# Nanobody replacements against a polymerase nucleotidyl transferase domain-containing protein

The target is a polymerase nucleotidyl transferase domain-containing protein from Actinomycetota.

Target sequence: MLVGERAEEVRVLLERLAAWAGRRPDVCALALVGSWARGAAGPTSDVDVVLLTTEPWRYVDHVDWLDDVGAVHLLQTRSWGAVTERRVALPSGLEVEFGIGSPSWASTDPVDPGTRRVVTDGLGVLHDPDGALARLVAAC

Starting nanobody (VHH), numbered sequentially along the chain: QLQLVESGGGLVQAGGSLRLSCTASGSTFQMGWFRQGPGKEREFVAYILWFSGTTYYADSVKGRFTISRDNAKNTLYLQMNSLKSEDTAVYYCAAFSLGVEGGLVWGKGTRVTVSS

Predicted starting complex, target first:
Amino acid sequence: MLVGERAEEVRVLLERLAAWAGRRPDVCALALVGSWARGAAGPTSDVDVVLLTTEPWRYVDHVDWLDDVGAVHLLQTRSWGAVTERRVALPSGLEVEFGIGSPSWASTDPVDPGTRRVVTDGLGVLHDPDGALARLVAAC
Amino acid sequence: QLQLVESGGGLVQAGGSLRLSCTASGSTFQMGWFRQGPGKEREFVAYILWFSGTTYYADSVKGRFTISRDNAKNTLYLQMNSLKSEDTAVYYCAAFSLGVEGGLVWGKGTRVTVSS
Repeated sequence: MLVGERAEEVRVLLERLAAWAGRRPDVCALALVGSWARGAAGPTSDVDVVLLTTEPWRYVDHVDWLDDVGAVHLLQTRSWGAVTERRVALPSGLEVEFGIGSPSWASTDPVDPGTRRVVTDGLGVLHDPDGALARLVAAC
Repeated sequence: QLQLVESGGGLVQAGGSLRLSCTASGSTFQMGWFRQGPGKEREFVAYILWFSGTTYYADSVKGRFTISRDNAKNTLYLQMNSLKSEDTAVYYCAAFSLGVEGGLVWGKGTRVTVSS
């Protein structure tokens, strides 16, 4: 798949994820990060998404929501302190990594150094009903 | 590489209006306005999601500012009404696009000065 065709697939995926997040009251923010957000994506690049929620256990301890986002395989779950990564595959073979955390990930008082690095590399807002991501981008 | 050009800044009396424009050199995923006042940190003003048209505003500008977008022209607008001295700032456009030339891009800014 050419990078341009993959970019359109990713655009459609992000639209689906944003709509899905809008139907979930506990999801406070959803953002694209990583190589797609920093303009460095190639044909095999995974899509990296940060999911901020008041109820992280819903996304860390369960798999039912993976069907809702269109995943067909769960490849890996891995904890990194306050963030848990869940890597999945779509039917096309496109891999998506969800970084699941609490709303404090986007705190600006102070901005966590790790969060700052992620944002300054590039961040695309998908869902931000309370403006937490917008304020975070401004602080970085 | 995506580039953003802001325009429409200037000197205006309190209570007046200005319309800012930001033209993008290519397709964008989402766009927004930010500002930095004298001696202050950069703050969020407004942004709009391309797929839904949903808009978000900072509390300080709600009811006075309106963000809009003309997709045919790749242009983002900020209509600023009932301007206050506190709105004096350099206003920055930010945009995001996908692909190998994508990512988050900032404009150079356009200065707005509100005199009393």

All structures and binding outcomes described here are computed, and none is measured.

## F51W

Versus the starting design, which is the initial reference, the F51W mutant is predicted to be about as good a binder. Phe51, in the binder's CDR2, lies against Glu15 and Ala18 of a target helix. Tryptophan keeps only the Ala18 contact, suggesting that packing against Glu15 is dispensable. Phe51 is retained.

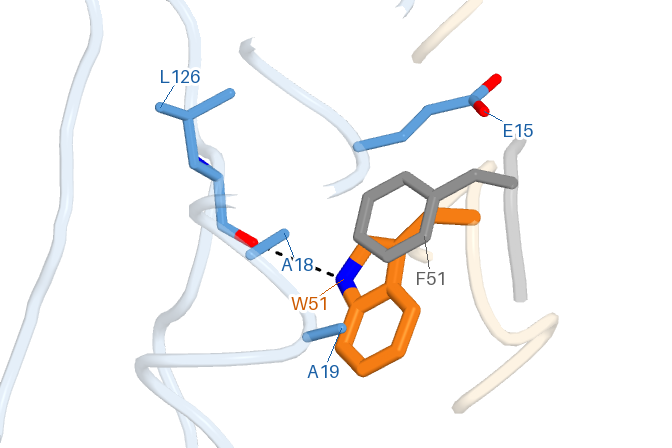
F51W near target Glu15, Ala18, Ala19 and Leu126, with the old side chain gray, the new one orange and target residues blue. The close-ups each come from a single predicted structure, whose polar contacts are dashed; a bond that most other predictions lack is treated as absent in the text.

## Y47N

With Y47N, the binder is expected to hold the target less firmly. Tyr47, at the start of CDR2, contacts target Val125, Asp128 and Ala134 and hydrogen-bonds to Asp128. The mutant cannot be placed reliably, but asparagine is probably too short to span this site. Tyr47 stays.

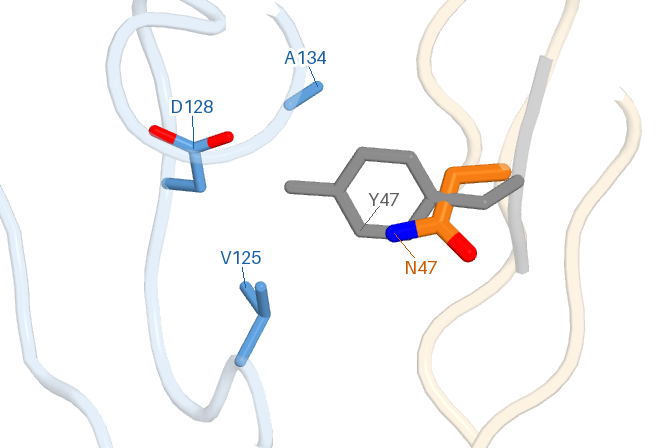
Y47N with target Val125, Asp128 and Ala134.

## Y47R

If Y47R is introduced, the prediction is a large impairment of binding. Arginine could in principle pair with target Asp128, yet no dependable pose emerges. Together with Y47N, this suggests that polarity cannot substitute for tyrosine's ring and well-placed hydroxyl. The reference is unchanged.

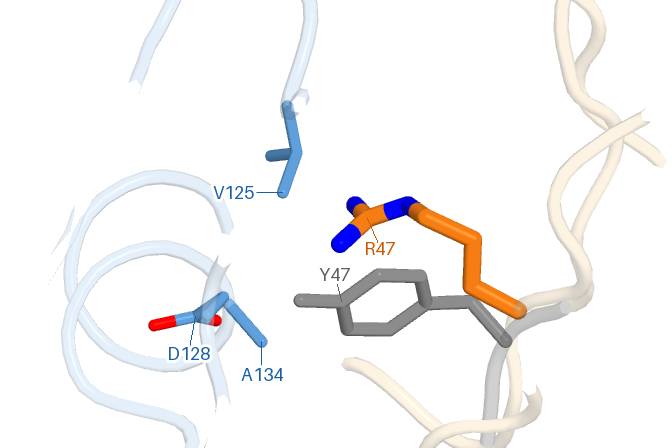
Y47R with target Val125, Asp128 and Ala134.

## F29M

Versus the reference, F29M is modelled as a comparable binder. Phe29 in CDR1 rests on target Leu14, and methionine does the same, so a flexible nonpolar chain appears to serve as well as a ring. The replacement is not carried forward.

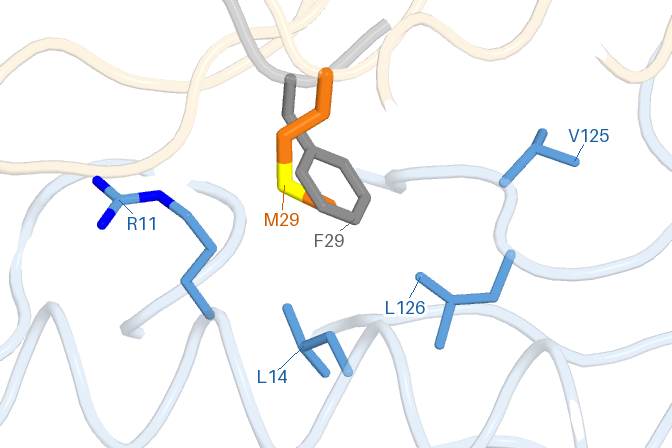
F29M beside target Arg11, Leu14, Val125 and Leu126.

## Q30N/F96W

With Q30N/F96W, the predicted hold on the target weakens. Binder Gln30 contacts target Val125 and hydrogen-bonds to its backbone, while Phe96 in CDR3 sits against target Leu32, Ala37 and Gly124. The shorter amide may not reach, or the larger ring may not fit, but the mutant's pose is uncertain and this comparison cannot separate the two. Neither is kept.

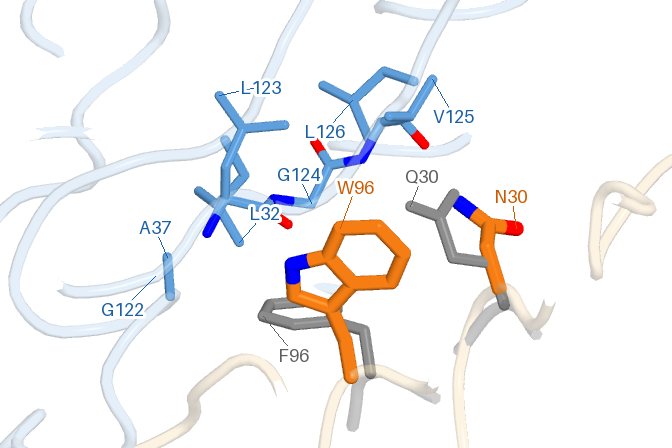
Q30N/F96W laid onto the earlier design's pose, with target residues including Leu32, Ala37, Gly124 and Val125.

## Y56L

Introducing Y56L gives a large computed improvement in binding. Tyr56, at the far end of CDR2, packs against target loop residues Asp128 and Pro129, whereas leucine only grazes the stretch from Asp128 to Gly131. Binder Tyr47 also loses its contact with target Val125. These reduced contacts do not explain the gain, although a smaller side chain might relieve crowding against the loop. This mutant becomes the reference.

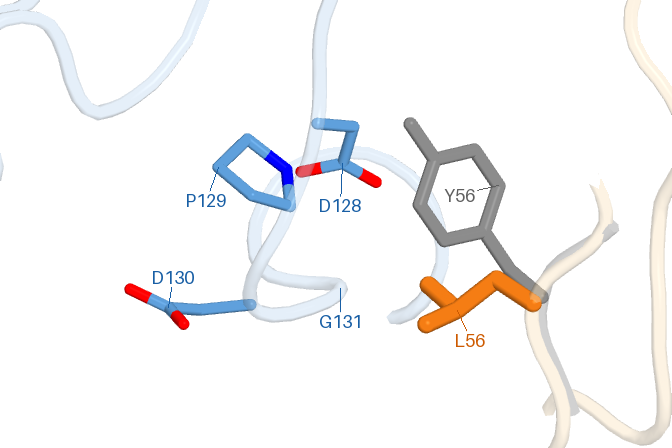
Y56L beside target Asp128, Pro129, Asp130 and Gly131.

## F96W

Against the new reference, F96W is predicted to be a much weaker binder. Binder Phe96 now contacts target Leu32, Ala37, Leu123 and Gly124, and tryptophan keeps only the last two. The indole seems to fit this nonpolar site poorly, which may also have affected Q30N/F96W. Phe96 is retained.

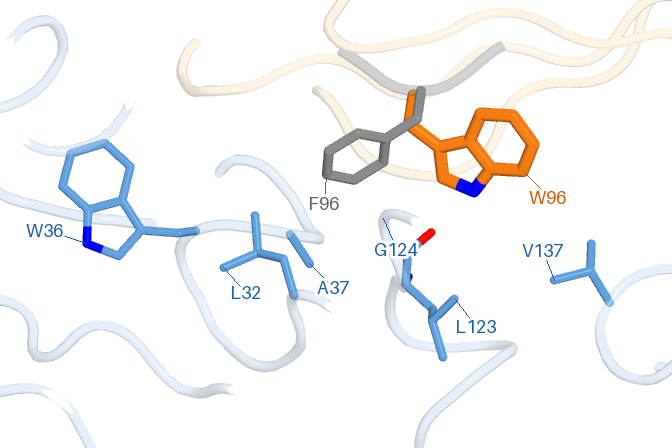
F96W among target Leu32, Trp36, Ala37, Leu123, Gly124 and Val137.

## V100S/L104N

With V100S/L104N, both in CDR3, the binder is expected to hold the target more firmly. Residue 100 only brushes target Gly39, as either valine or serine. Binder Leu104 makes marginal contact with target Ala37 and Val137, whereas Asn104 hydrogen-bonds to the backbone of target Leu123. That bond is a plausible source of the gain, but neither replacement is tested alone. Both enter the reference.

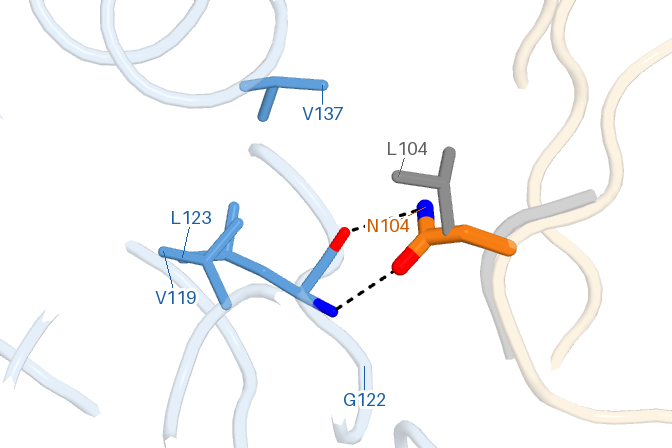
L104N with target Val119, Gly122, Leu123 and Val137.

## L98R

If L98R is introduced, predicted binding is severely impaired. Leu98 in CDR3 nestles against target Arg11, Leu14 and Trp36. The mutant has no trustworthy pose; presumably a positive charge is ill suited to a largely nonpolar contact beside a target arginine. Leu98 stays.

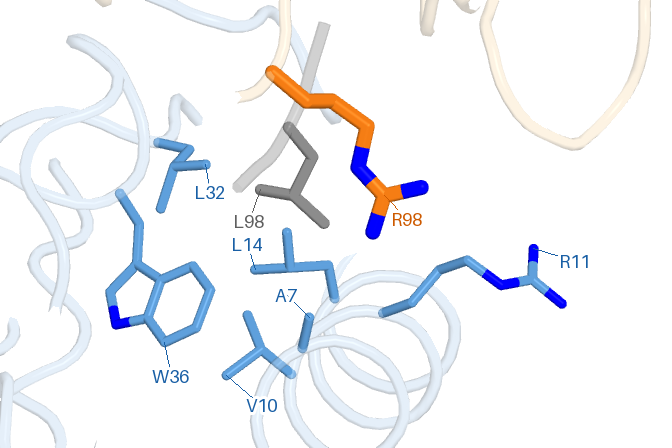
L98R laid onto the earlier design's pose, with target residues including Arg11, Leu14 and Trp36.

## W50D

Versus the reference, W50D is computed to be the stronger binder. Trp50 in CDR2 scarcely reaches target Leu14, and aspartate makes no persistent target contact, so the contacts leave the gain unexplained. Removal of an underused bulky ring or longer-range attraction to target Arg11 may contribute. W50D is carried forward.

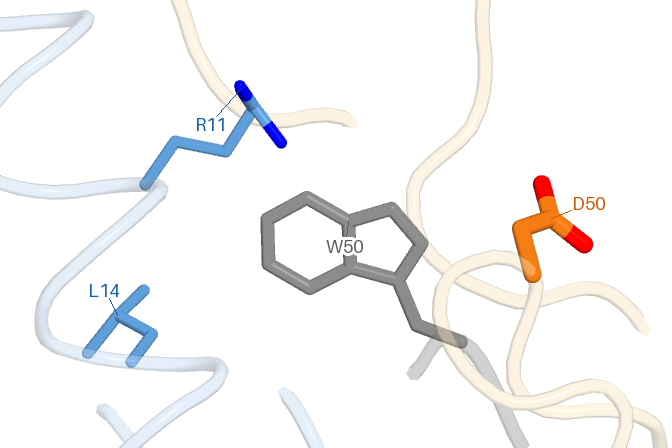
W50D near target Arg11 and Leu14.

## G102T

With G102T, the modelled binder holds the target far less firmly. Gly102 in CDR3 skims target Ala37, Arg38 and Gly39, and threonine keeps only faint contact with the latter two. A branched side chain may block the loop's close approach or disfavor a backbone conformation open to glycine. Gly102 is retained.

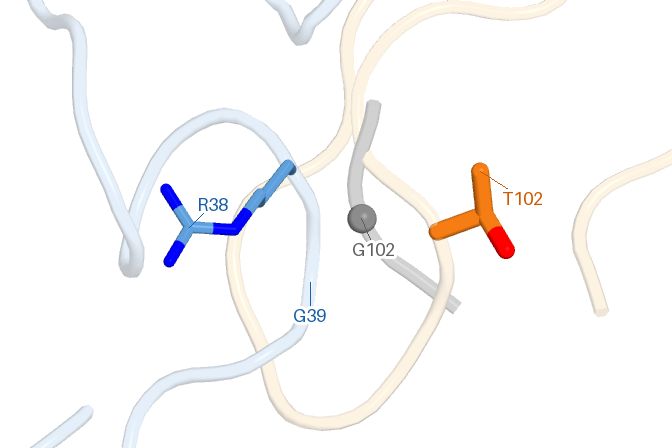
G102T beside target Arg38 and Gly39.

## L49G

Introducing L49G impairs predicted binding. Leu49 in CDR2 covers target Val125, a contact that glycine cannot maintain. Elsewhere, binder Phe34 leaves target Val137 and Ala138, and binder Arg42 loses its hydrogen bond to the Ala138 backbone. New contacts from binder Phe29, Gln30 and Phe44 to target Gly124, Leu123 and Ala138, respectively, apparently do not compensate. Leu49 may help seat the whole binder, and it is kept.

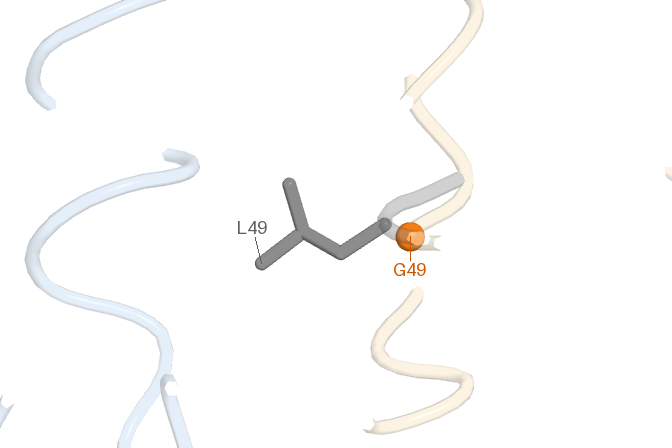
L49G, with the old binder laid onto the new pose and no target residue close enough to be drawn.

## L98D/N104F

Versus the reference, L98D/N104F is expected to be a far weaker binder. It places a charge where binder Leu98 meets target Arg11, Leu14 and Trp36, and removes the amide that bonds to target Leu123. Either change could be responsible, and no reliable pose is available to distinguish them. Neither is adopted.

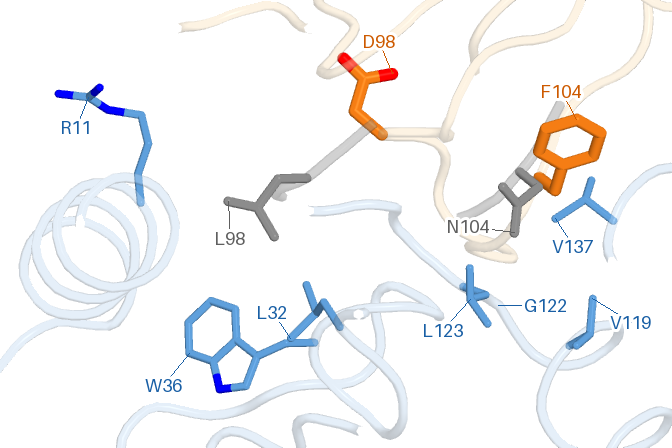
L98D/N104F laid onto the earlier design's pose, with target residues including Arg11, Trp36, Leu123 and Val137.

## L49Y

With L49Y, the computed hold on the target is much looser. Tyrosine preserves leucine's contact with target Val125 and adds Leu126. However, binder Gln30 loses both its packing and its hydrogen bond to Val125, and binder Gly103 loses its backbone hydrogen bond with target Ala37. The larger ring probably displaces these interactions. Leu49 stays.

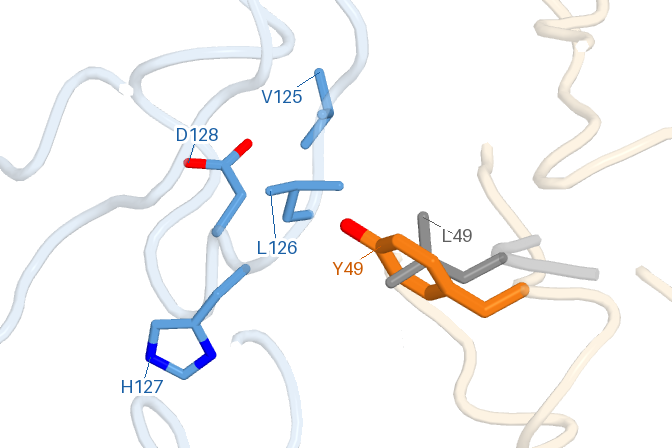
L49Y with target Val125, Leu126, His127 and Asp128.

## Y47I/N104V

If Y47I/N104V is introduced, the prediction is a large loss of binding. Neither new side chain can form the hydrogen bonds that binder Tyr47 and Asn104 make to target Asp128 and Leu123, respectively. The mutant's placement is uncertain, and each replacement's share of the loss is unknown. The reference stands.

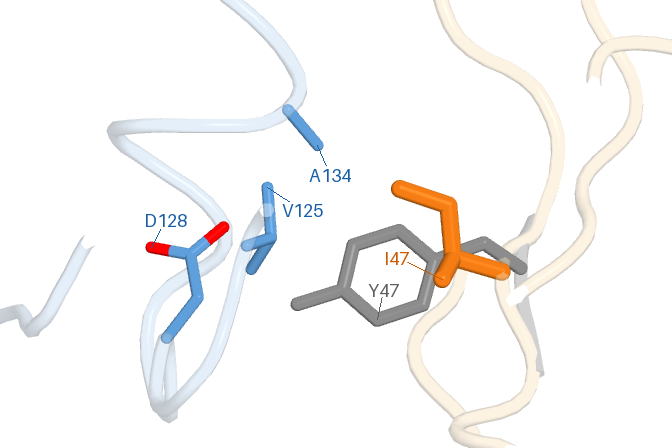
Y47I with target Val125, Asp128 and Ala134.

## F96Y

Compared with the reference, F96Y is modelled as a much weaker binder. Tyrosine retains contact with target Leu32, Ala37 and Gly124 and adds hydrogen bonds to the backbone of Trp36 and Ala37, but loses Leu123. Binder Phe51 also gains contact with target Leu14. The new bonds may not repay the cost of burying a hydroxyl, and, as with tryptophan, extra size may unseat the ring. Phe96 is kept.

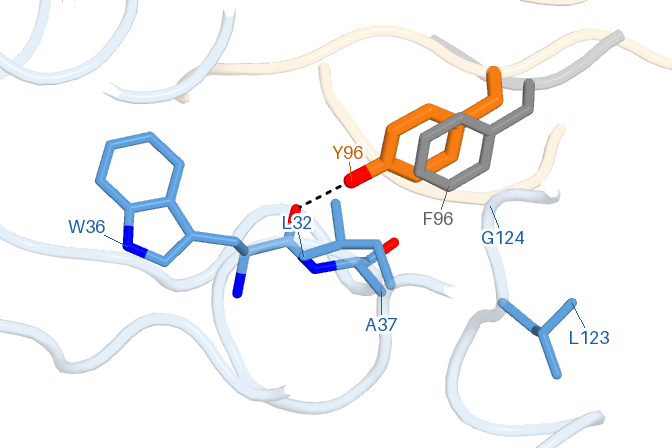
F96Y among target Leu32, Trp36, Ala37, Leu123 and Gly124.

## G99T

With G99T, the binder is predicted to hold the target less firmly. Gly99 in CDR3 lightly touches target Gly39, while threonine finds no stable partner. Binder Phe51 also trades target Ala18 for Leu14, suggesting that a change in the loop shifts how the binder sits. Gly99 is retained.

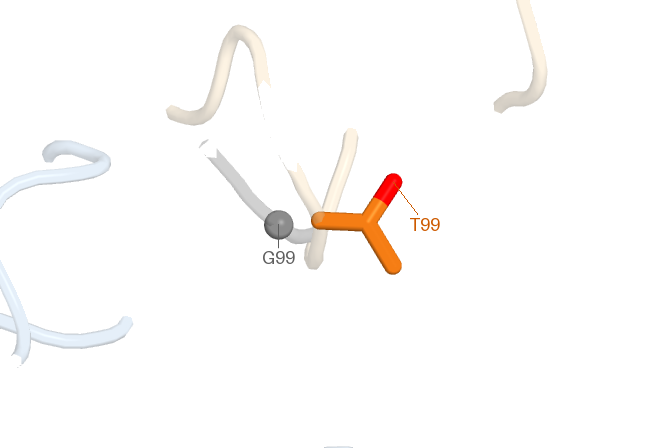
G99T, with no target residue close enough to be drawn.

## F51Y

Introducing F51Y leaves predicted binding essentially unchanged. Tyrosine keeps phenylalanine's contacts with target Glu15 and Ala18 and adds a hydrogen bond to the backbone of target Leu126, which perhaps only offsets bonds lost to water. All three aromatic residues tried here behave similarly, and Phe51 stays.

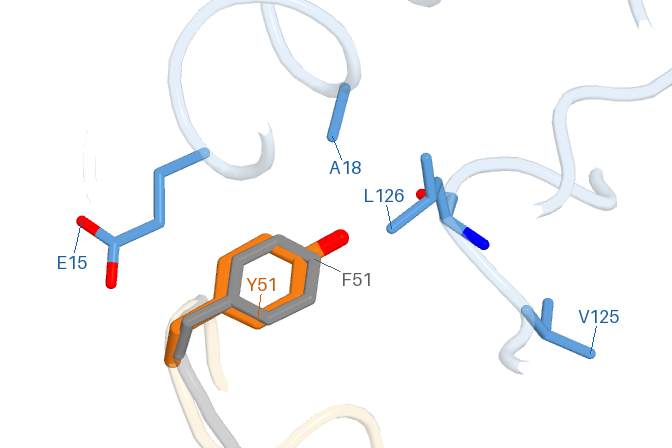
F51Y with target Glu15, Ala18, Val125 and Leu126.

## Y56L/V100S/L104N/W50D

The best design carries Y56L/V100S/L104N/W50D. It is predicted to bind far better than the starting nanobody, and its interface is modelled with confidence.

Final sequence: QLQLVESGGGLVQAGGSLRLSCTASGSTFQMGWFRQGPGKEREFVAYILDFSGTTLYADSVKGRFTISRDNAKNTLYLQMNSLKSEDTAVYYCAAFSLGSEGGNVWGKGTRVTVSS

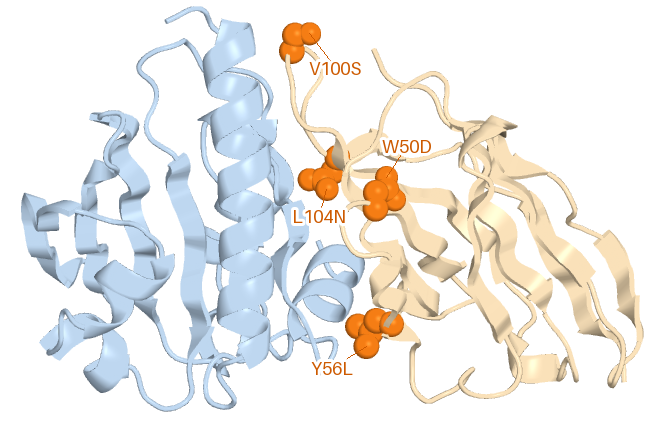
The final complex, with the target pale blue, the binder pale orange and side chains that differ from the start as orange spheres.

The predictions favor a binder with closely fitted nonpolar side chains: Phe96 against target Leu32, Ala37, Leu123 and Gly124, Leu98 against target Arg11, Leu14 and Trp36, and Leu49 on target Val125. Binder Phe34, Phe44 and Trp106 cover the target helix bearing Ala134, Val137 and Ala138, although their importance is untested.

Hydrogen bonds accompany this packing. Binder Tyr47 engages target Asp128, while binder Gln30, Arg42, Gly103 and Asn104 bond to the target backbone at Val125, Ala138, Ala37 and Leu123, respectively. At the binder's lightly contacting positions, the predictions prefer leucine at 56 and aspartate at 50 to the original aromatics, and favor Ser100 and Asn104 as a pair. Position 29 accepts phenylalanine or methionine, and position 51 accepts each aromatic tried.

The predictions argue against enlarging binder Phe96, placing a charge at 98, replacing Tyr47, making Leu49 much smaller or larger, or putting branched residues in place of Gly99 and Gly102. Preserving the fit at these positions appears to matter more than adding contacts or hydrogen bonds.